Q: What is the starting design, and how does it sit? The target is the lipopolysaccharide export protein LptA from the Telluria group.

Target sequence: MKNILLCLLFALPIAHAERADGYQKTVIKARDSASDMVSKVTTLTGNVEIQRGSLLIRAEHAVLTEDAQGYQRVVMTAQAGEPPVSFRQKRDGAGNQWMEGQALQVTYDDKTEIVDLTNQAQARRTSDGLVTDEVTGERIIYKSREEQYLVTQLPGSTATGDRRGKMVLQPIRKDPLINPLNSTAAVPQQ

Starting minibinder: PNVYVTTDDDGNVEIEWPFDDDDDDDDDDKVYIVDPYDDGDLTRTATLTISADGNLVGIRVEDIQ

Co-folded model of the target and the binder:
Amino acid sequence: MKNILLCLLFALPIAHAERADGYQKTVIKARDSASDMVSKVTTLTGNVEIQRGSLLIRAEHAVLTEDAQGYQRVVMTAQAGEPPVSFRQKRDGAGNQWMEGQALQVTYDDKTEIVDLTNQAQARRTSDGLVTDEVTGERIIYKSREEQYLVTQLPGSTATGDRRGKMVLQPIRKDPLINPLNSTAAVPQQ
Amino acid sequence: PNVYVTTDDDGNVEIEWPFDDDDDDDDDDKVYIVDPYDDGDLTRTATLTISADGNLVGIRVEDIQ
């Protein structure tokens, strides 16, 4: 009797992230810049932004270098009293999903598309504005092309104490407006 | 490496592992499945792959029924 046709199912055919929208140029903005054309070193200061597609990195200080093949490497730092260096990138998949990270030092290599976070490094994923998980460690290597990350030690560290990686899972939130019993309950005191 | 799991008052689950565990004489990567919630209908789980050196080299977070 239950002859329900599958044609009533709606699939979400669009699953690809913004990274699939063609060639993306790296755009770098800063208040001040100073370039040495012999060494190909550029120093950037003040509201530095690096954008490639949905990848956005923000810092107050950056040093840009260029290799013999023209690939760029950017080292970004935050000093005491400044906001940390931060990045975000749109994630593949349905919905409004993002990868976000911060550290006191971030290196971006446009050849490998790796975001290397060191010194108070943390990264988190969000879905529809809610954090799902967050990692913290000495070093986080974010492979932006693959949307993967590693949490590692700093190379050559002689730091003392208990050195740990940390992950926090956020609980799945239930919408209380979908549960009518909560709308009629008194105060849930505990 | 040992993995330490705790839950805070807001229901957040903290997972910690040491980078430098000198007591670990196993060279293989280890996989840990952390499923700290069981509220019946939907859980959020993490699968962590941790190398012998204590590096997190793989992570997957899933919302499952």

A: All structures and outcomes here are computed predictions, not measurements. The binder has 65 residues, so any residue numbered above that is the target's.

The binder's second strand pairs with a target strand, through backbone hydrogen bonds from V13, I15 and W17 to L169, M167 and G165. W17 and F19 rest against target V151, while I15, A46, L48 and I59 gather around target M167. Binder E14 and E16 form salt bridges with K166 and R164. This design is the first baseline.

Q: The first trial is W17->F + R60->K. What happens?

A: W17 lies against target V151, G165 and K166, while R60, on strand 5, has no lasting target contact. The pair ranks far lower, and the binder cannot be placed with confidence. Phenylalanine may fill the tryptophan's space poorly, though the two mutations are not separated.

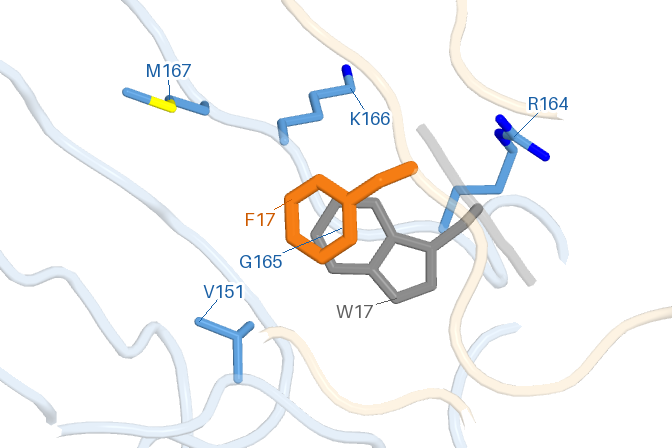
W17->F near target V151 and R164 to M167, with the old side chain gray, the new one orange and target residues blue. Here and below, any dashes link polar atoms that lie close in one sampled model; the text counts only contacts that most of the models share.

Q: What about R44->K + D63->L?

A: R44, on strand 4, touches target T132 and I172 and hydrogen bonds to the Q170 backbone. D63, on strand 5, also touches I172. This variant ranks lower. K44 bonds to the backbones of T132 and Q170, and both new residues still meet I172, so the contacts do not explain the drop.

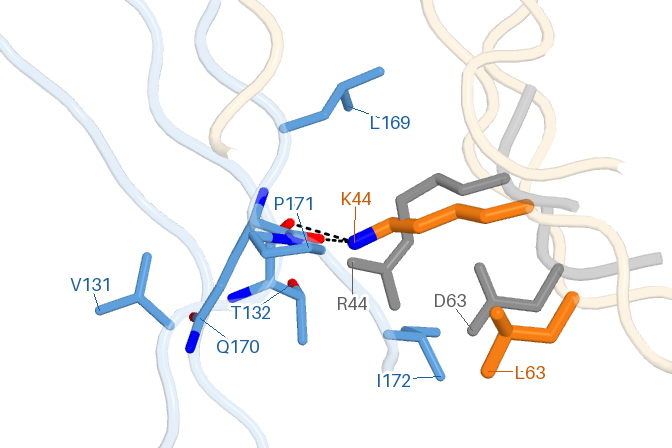
R44->K + D63->L near target T132, Q170 and I172.

Q: And I50->V?

A: I50 is on strand 4 and makes no consistent contact with the target. The design ranks far lower, with no reliable binding position. Valine is only one carbon smaller, so the binder's own packing may be sensitive here.

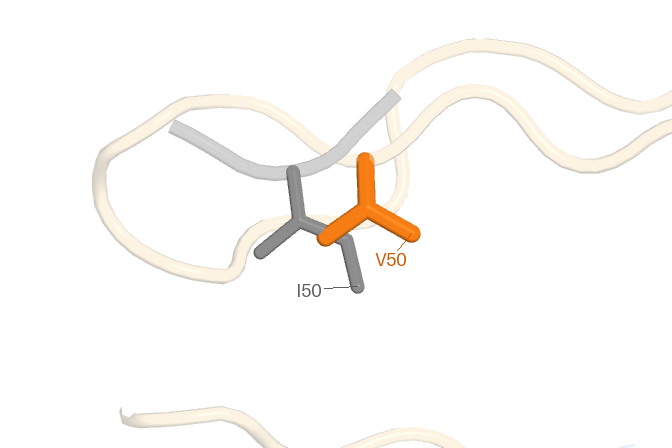
I50->V, with no target residue close enough to draw.

Q: How does W17->F + L42->P fare?

A: W17 again gives up its large ring beside target V151, and L42, on strand 4, had rested on target I172. The result ranks far lower, and its placement is uncertain. Proline tends to disrupt strands, so either mutation could be responsible.

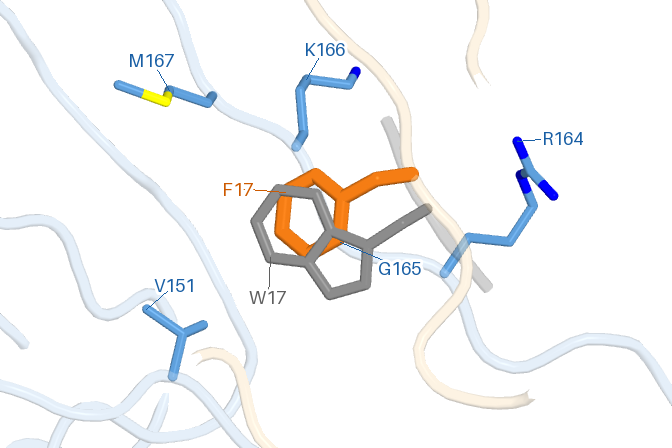
W17->F beside target V151, G165 and K166.

Q: What does P18->E do?

A: P18, at the end of strand 2, only grazes target R163 and R164. The ranking is essentially unchanged, so the mutation is not kept. E18 lies along R164 and forms a salt bridge, and W17 gains contact with target M167. An exposed charge pair may add little because water competes for both partners.

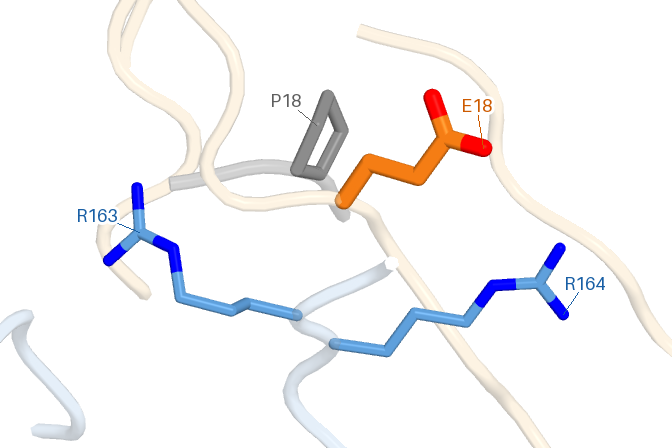
P18->E beside target R163 and R164.

Q: What comes of L48->R + D53->V?

A: L48, on strand 4, contacts target M167, and loop residue D53 brushes target Q153. Together they rank far lower, leaving no dependable model of the complex. A charge in the nonpolar cluster around M167 is a plausible cause, but V53 may contribute.

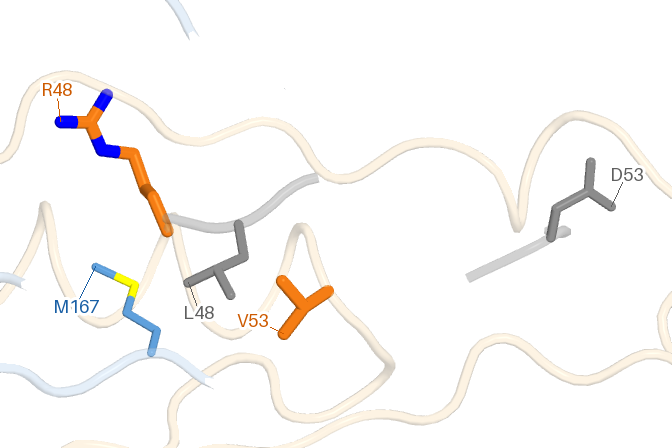
L48->R + D53->V laid onto the earlier design's pose, with target M167.

Q: And W17->M + L42->F?

A: The old residues meet the target around V151 and at I172, respectively. This also ranks far lower, with no clear docking position. Flexible methionine may be a poor substitute for a broad, rigid ring. Every W17 replacement so far fares badly, though each has a companion mutation.

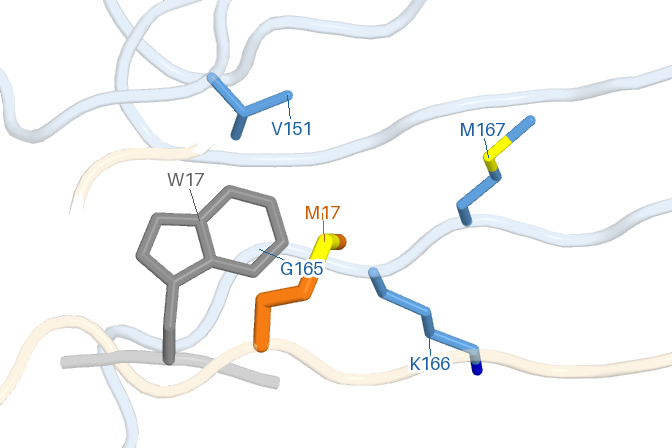
W17->M near target V151, G165, K166 and M167.

Q: What happens with V13->F + A46->L?

A: V13 pairs its backbone with target L169, and A46, on strand 4, sits against M167 and L169. The variant ranks far lower than the baseline, still the starting design. No trustworthy pose emerges. Both side chains grow, which may crowd the paired strands.

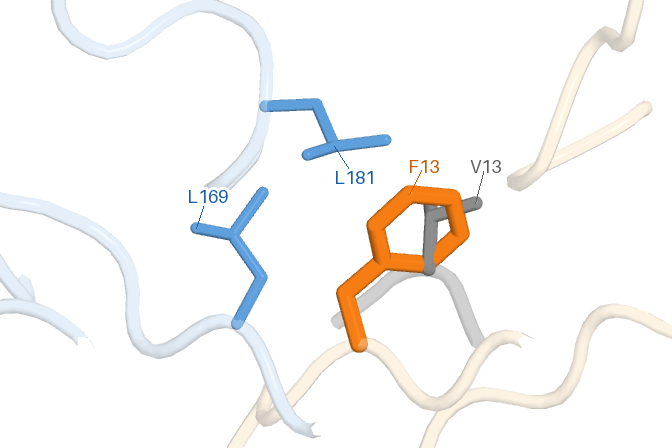
V13->F near target L169 and L181.

Q: How about N12->T + P18->E?

A: N12, on strand 2, touches target V168, and P18 lies at the fringe of R163 and R164. This pair ranks higher and becomes the baseline. T12 hydrogen bonds to target Q170, and E18 again bridges to R164, though near the like charge of target D162. Since P18->E alone made little difference, T12 probably supplies the gain, alone or with E18. Threonine both suits a strand and offers a hydroxyl.

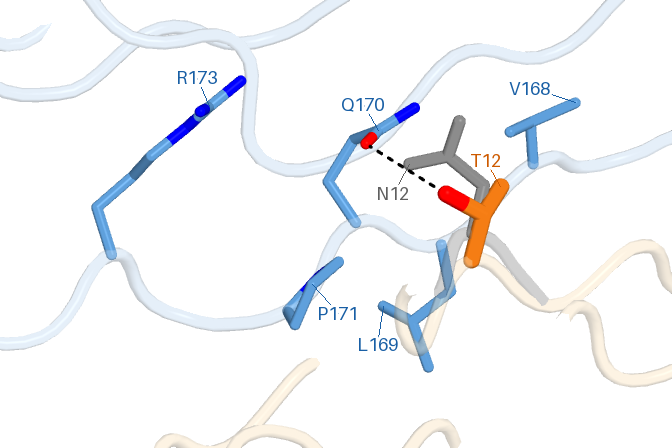
N12->T near target V168, L169 and Q170.

Q: What does F19->L do to that baseline?

A: F19, in the loop after strand 2, spreads across target E138, V151 to Q153 and R163 to G165. With leucine, the design ranks far lower. L19 keeps the backbone bond to R163 but rests only on R163 and R164, and contacts around binder R44 also rearrange. The aromatic ring seems to span a patch that leucine cannot.

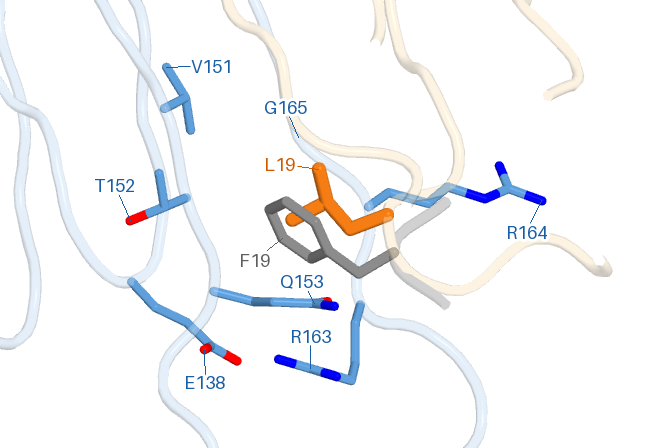
F19->L among target E138, V151 to Q153 and R163 to G165.

Q: And E14->D?

A: E14, on strand 2, lies against target K166 and forms a salt bridge with it. The variant ranks about level and is not carried forward. The shorter D14 hardly reaches the target, and the bond from T12 to Q170 disappears too. Neither interaction looks essential, which cautions against crediting that bond for the earlier gain.

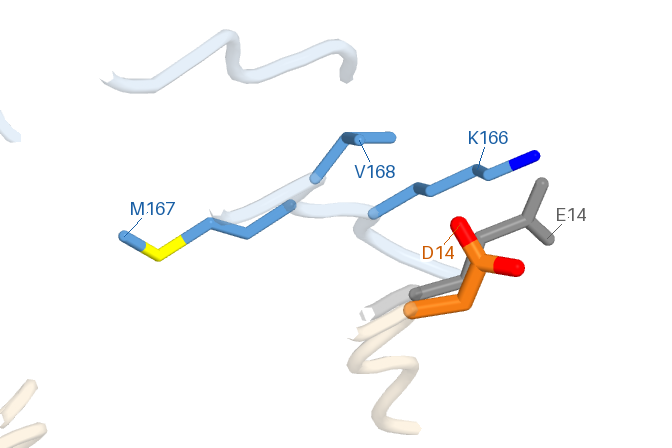
E14->D beside target K166, M167 and V168.

Q: What about Y4->P + L56->I?

A: Y4, on strand 1, leans on target R164. Loop residue L56 touches target V151 and shares a backbone bond with it. The combination ranks far lower, and its position on the target is unresolved. Proline could break the strand, or isoleucine's branching could distort the loop.

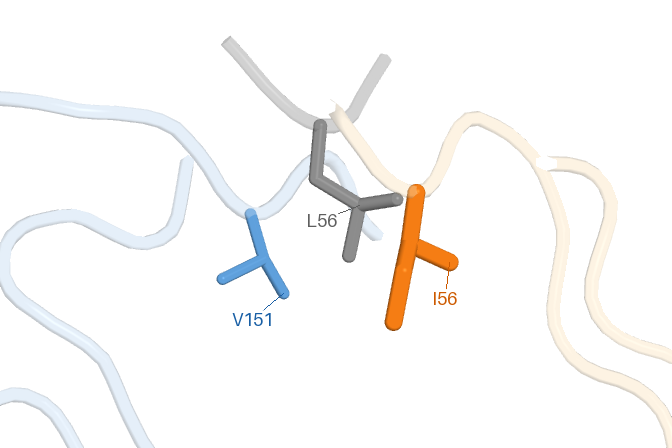
L56->I beside target V151.

Q: How does V13->P + D41->E compare?

A: V13 makes the backbone bond to target L169, while D41, on strand 4, scarcely meets target K174. It ranks lower. E41 gains a backbone bond to K174, but P13 only skims V168, and the T12 bond to Q170 and L48 contact with M167 are lost. Proline has no backbone NH to donate, so it probably frays the strand pairing, though it is not tested alone.

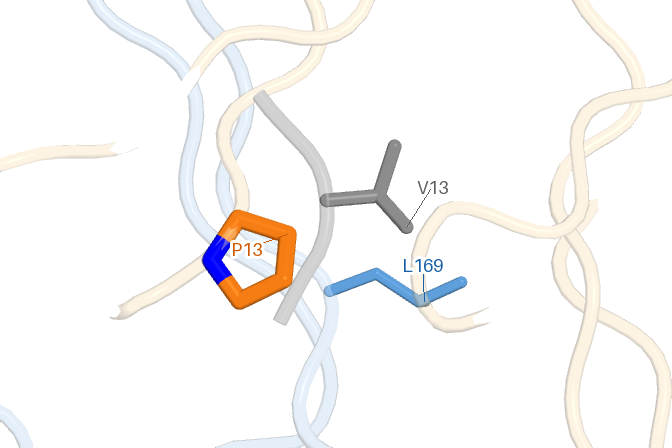
V13->P beside target L169.

Q: What happens with Y4->D?

A: Y4 has its ring against target R164. Aspartate ranks far lower, even though it forms a salt bridge with that arginine. The charge pair apparently cannot replace the ring's packing, or its support for the binder's first strand.

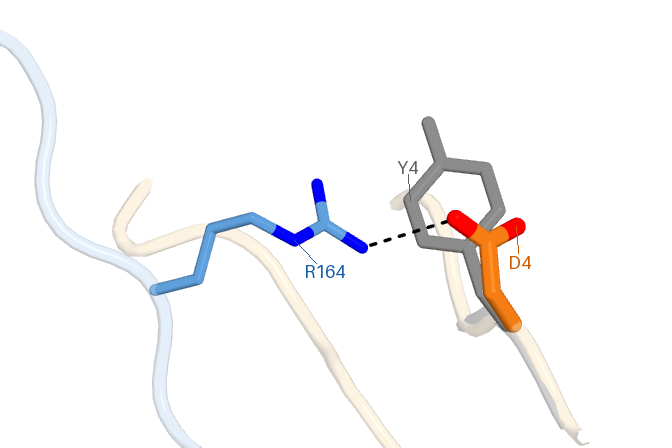
Y4->D beside target R164.

Q: And N55->K?

A: N55, in the loop before strand 5, touches target T152. This mutation ranks far higher and joins the baseline. The binder shifts, and K55 lies against target L154 despite the nearby positive charge of R163. Binder D10 gains a backbone hydrogen bond to R173, T12 settles against Q170, and W17 reaches M167. Meanwhile Y4 leaves R164, and F19 loses its T152 contact and its backbone bond to R163. The benefit probably comes from the new seating as a whole, perhaps helped by lysine's long nonpolar stem.

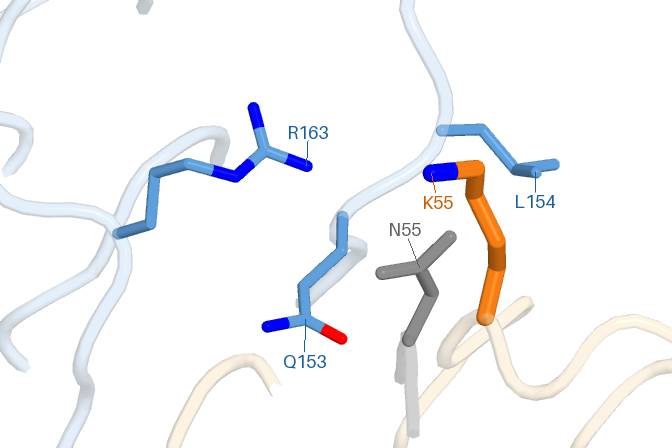
N55->K near target Q153, L154 and R163, with the old binder laid onto the new pose.

Q: What does D8->R do?

A: D8, on strand 1, has no persistent target contact. The design ranks far lower. R8 sits near target K166, and the binder shifts again. Y4 and F19 recover some earlier contacts, but the bonds from D10 to R173 and T12 to Q170 are lost, along with I33's contact with L169. Repulsion from K166 may push the binder out of its better position.

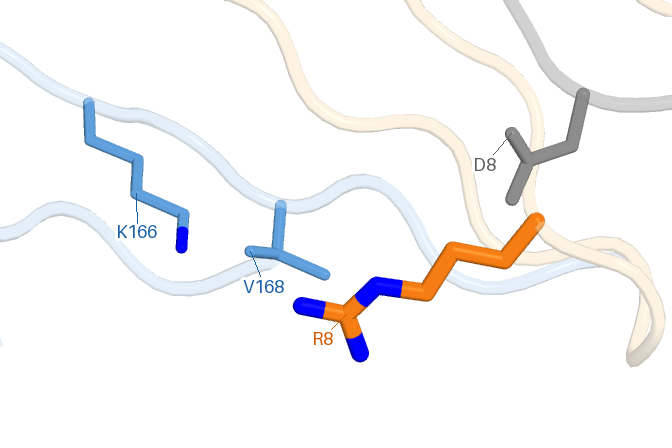
D8->R near target K166 and V168, with the old binder laid onto the new pose.

Q: Which design is best overall?

A: The one carrying N12->T + P18->E + N55->K. It ranks far higher than the start, and its interface is predicted with confidence.

Final sequence: PNVYVTTDDDGTVEIEWEFDDDDDDDDDDKVYIVDPYDDGDLTRTATLTISADGKLVGIRVEDIQ

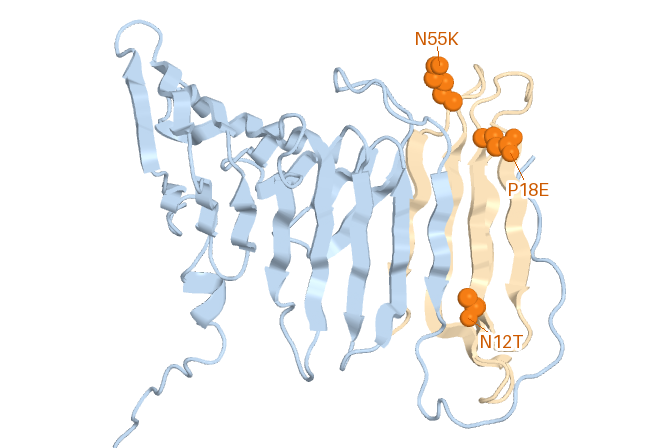
The final complex, with the target pale blue, the binder pale orange and the side chains that differ from the start as orange spheres.

Q: So what does this target want from a binder?

A: The predictions favor an unbroken strand in which binder V13, I15 and W17 pair with target L169, M167 and G165. In the final pose, L56, V57 and I59 add backbone bonds along target V151 to Q153. Nonpolar side chains at I15, W17, I33, I59 and V61 cover target M167 and L169, while R44 bonds to T132 and Q170 and pairs with D133.

They also favor threonine at binder position 12, lysine at 55 and probably tryptophan at 17. The aromatic residues at 4 and 19 outrank their replacements, though those comparisons precede the shift in pose. Adding a salt bridge at 18 or losing one at 14 changes little.

The predictions argue against trimming I50 or putting a positive charge at position 8, near target K166. Less certainly, because those mutations come in pairs, they discourage proline within the strands, extra bulk at 13 and 46, and a charge at 48 beside target M167.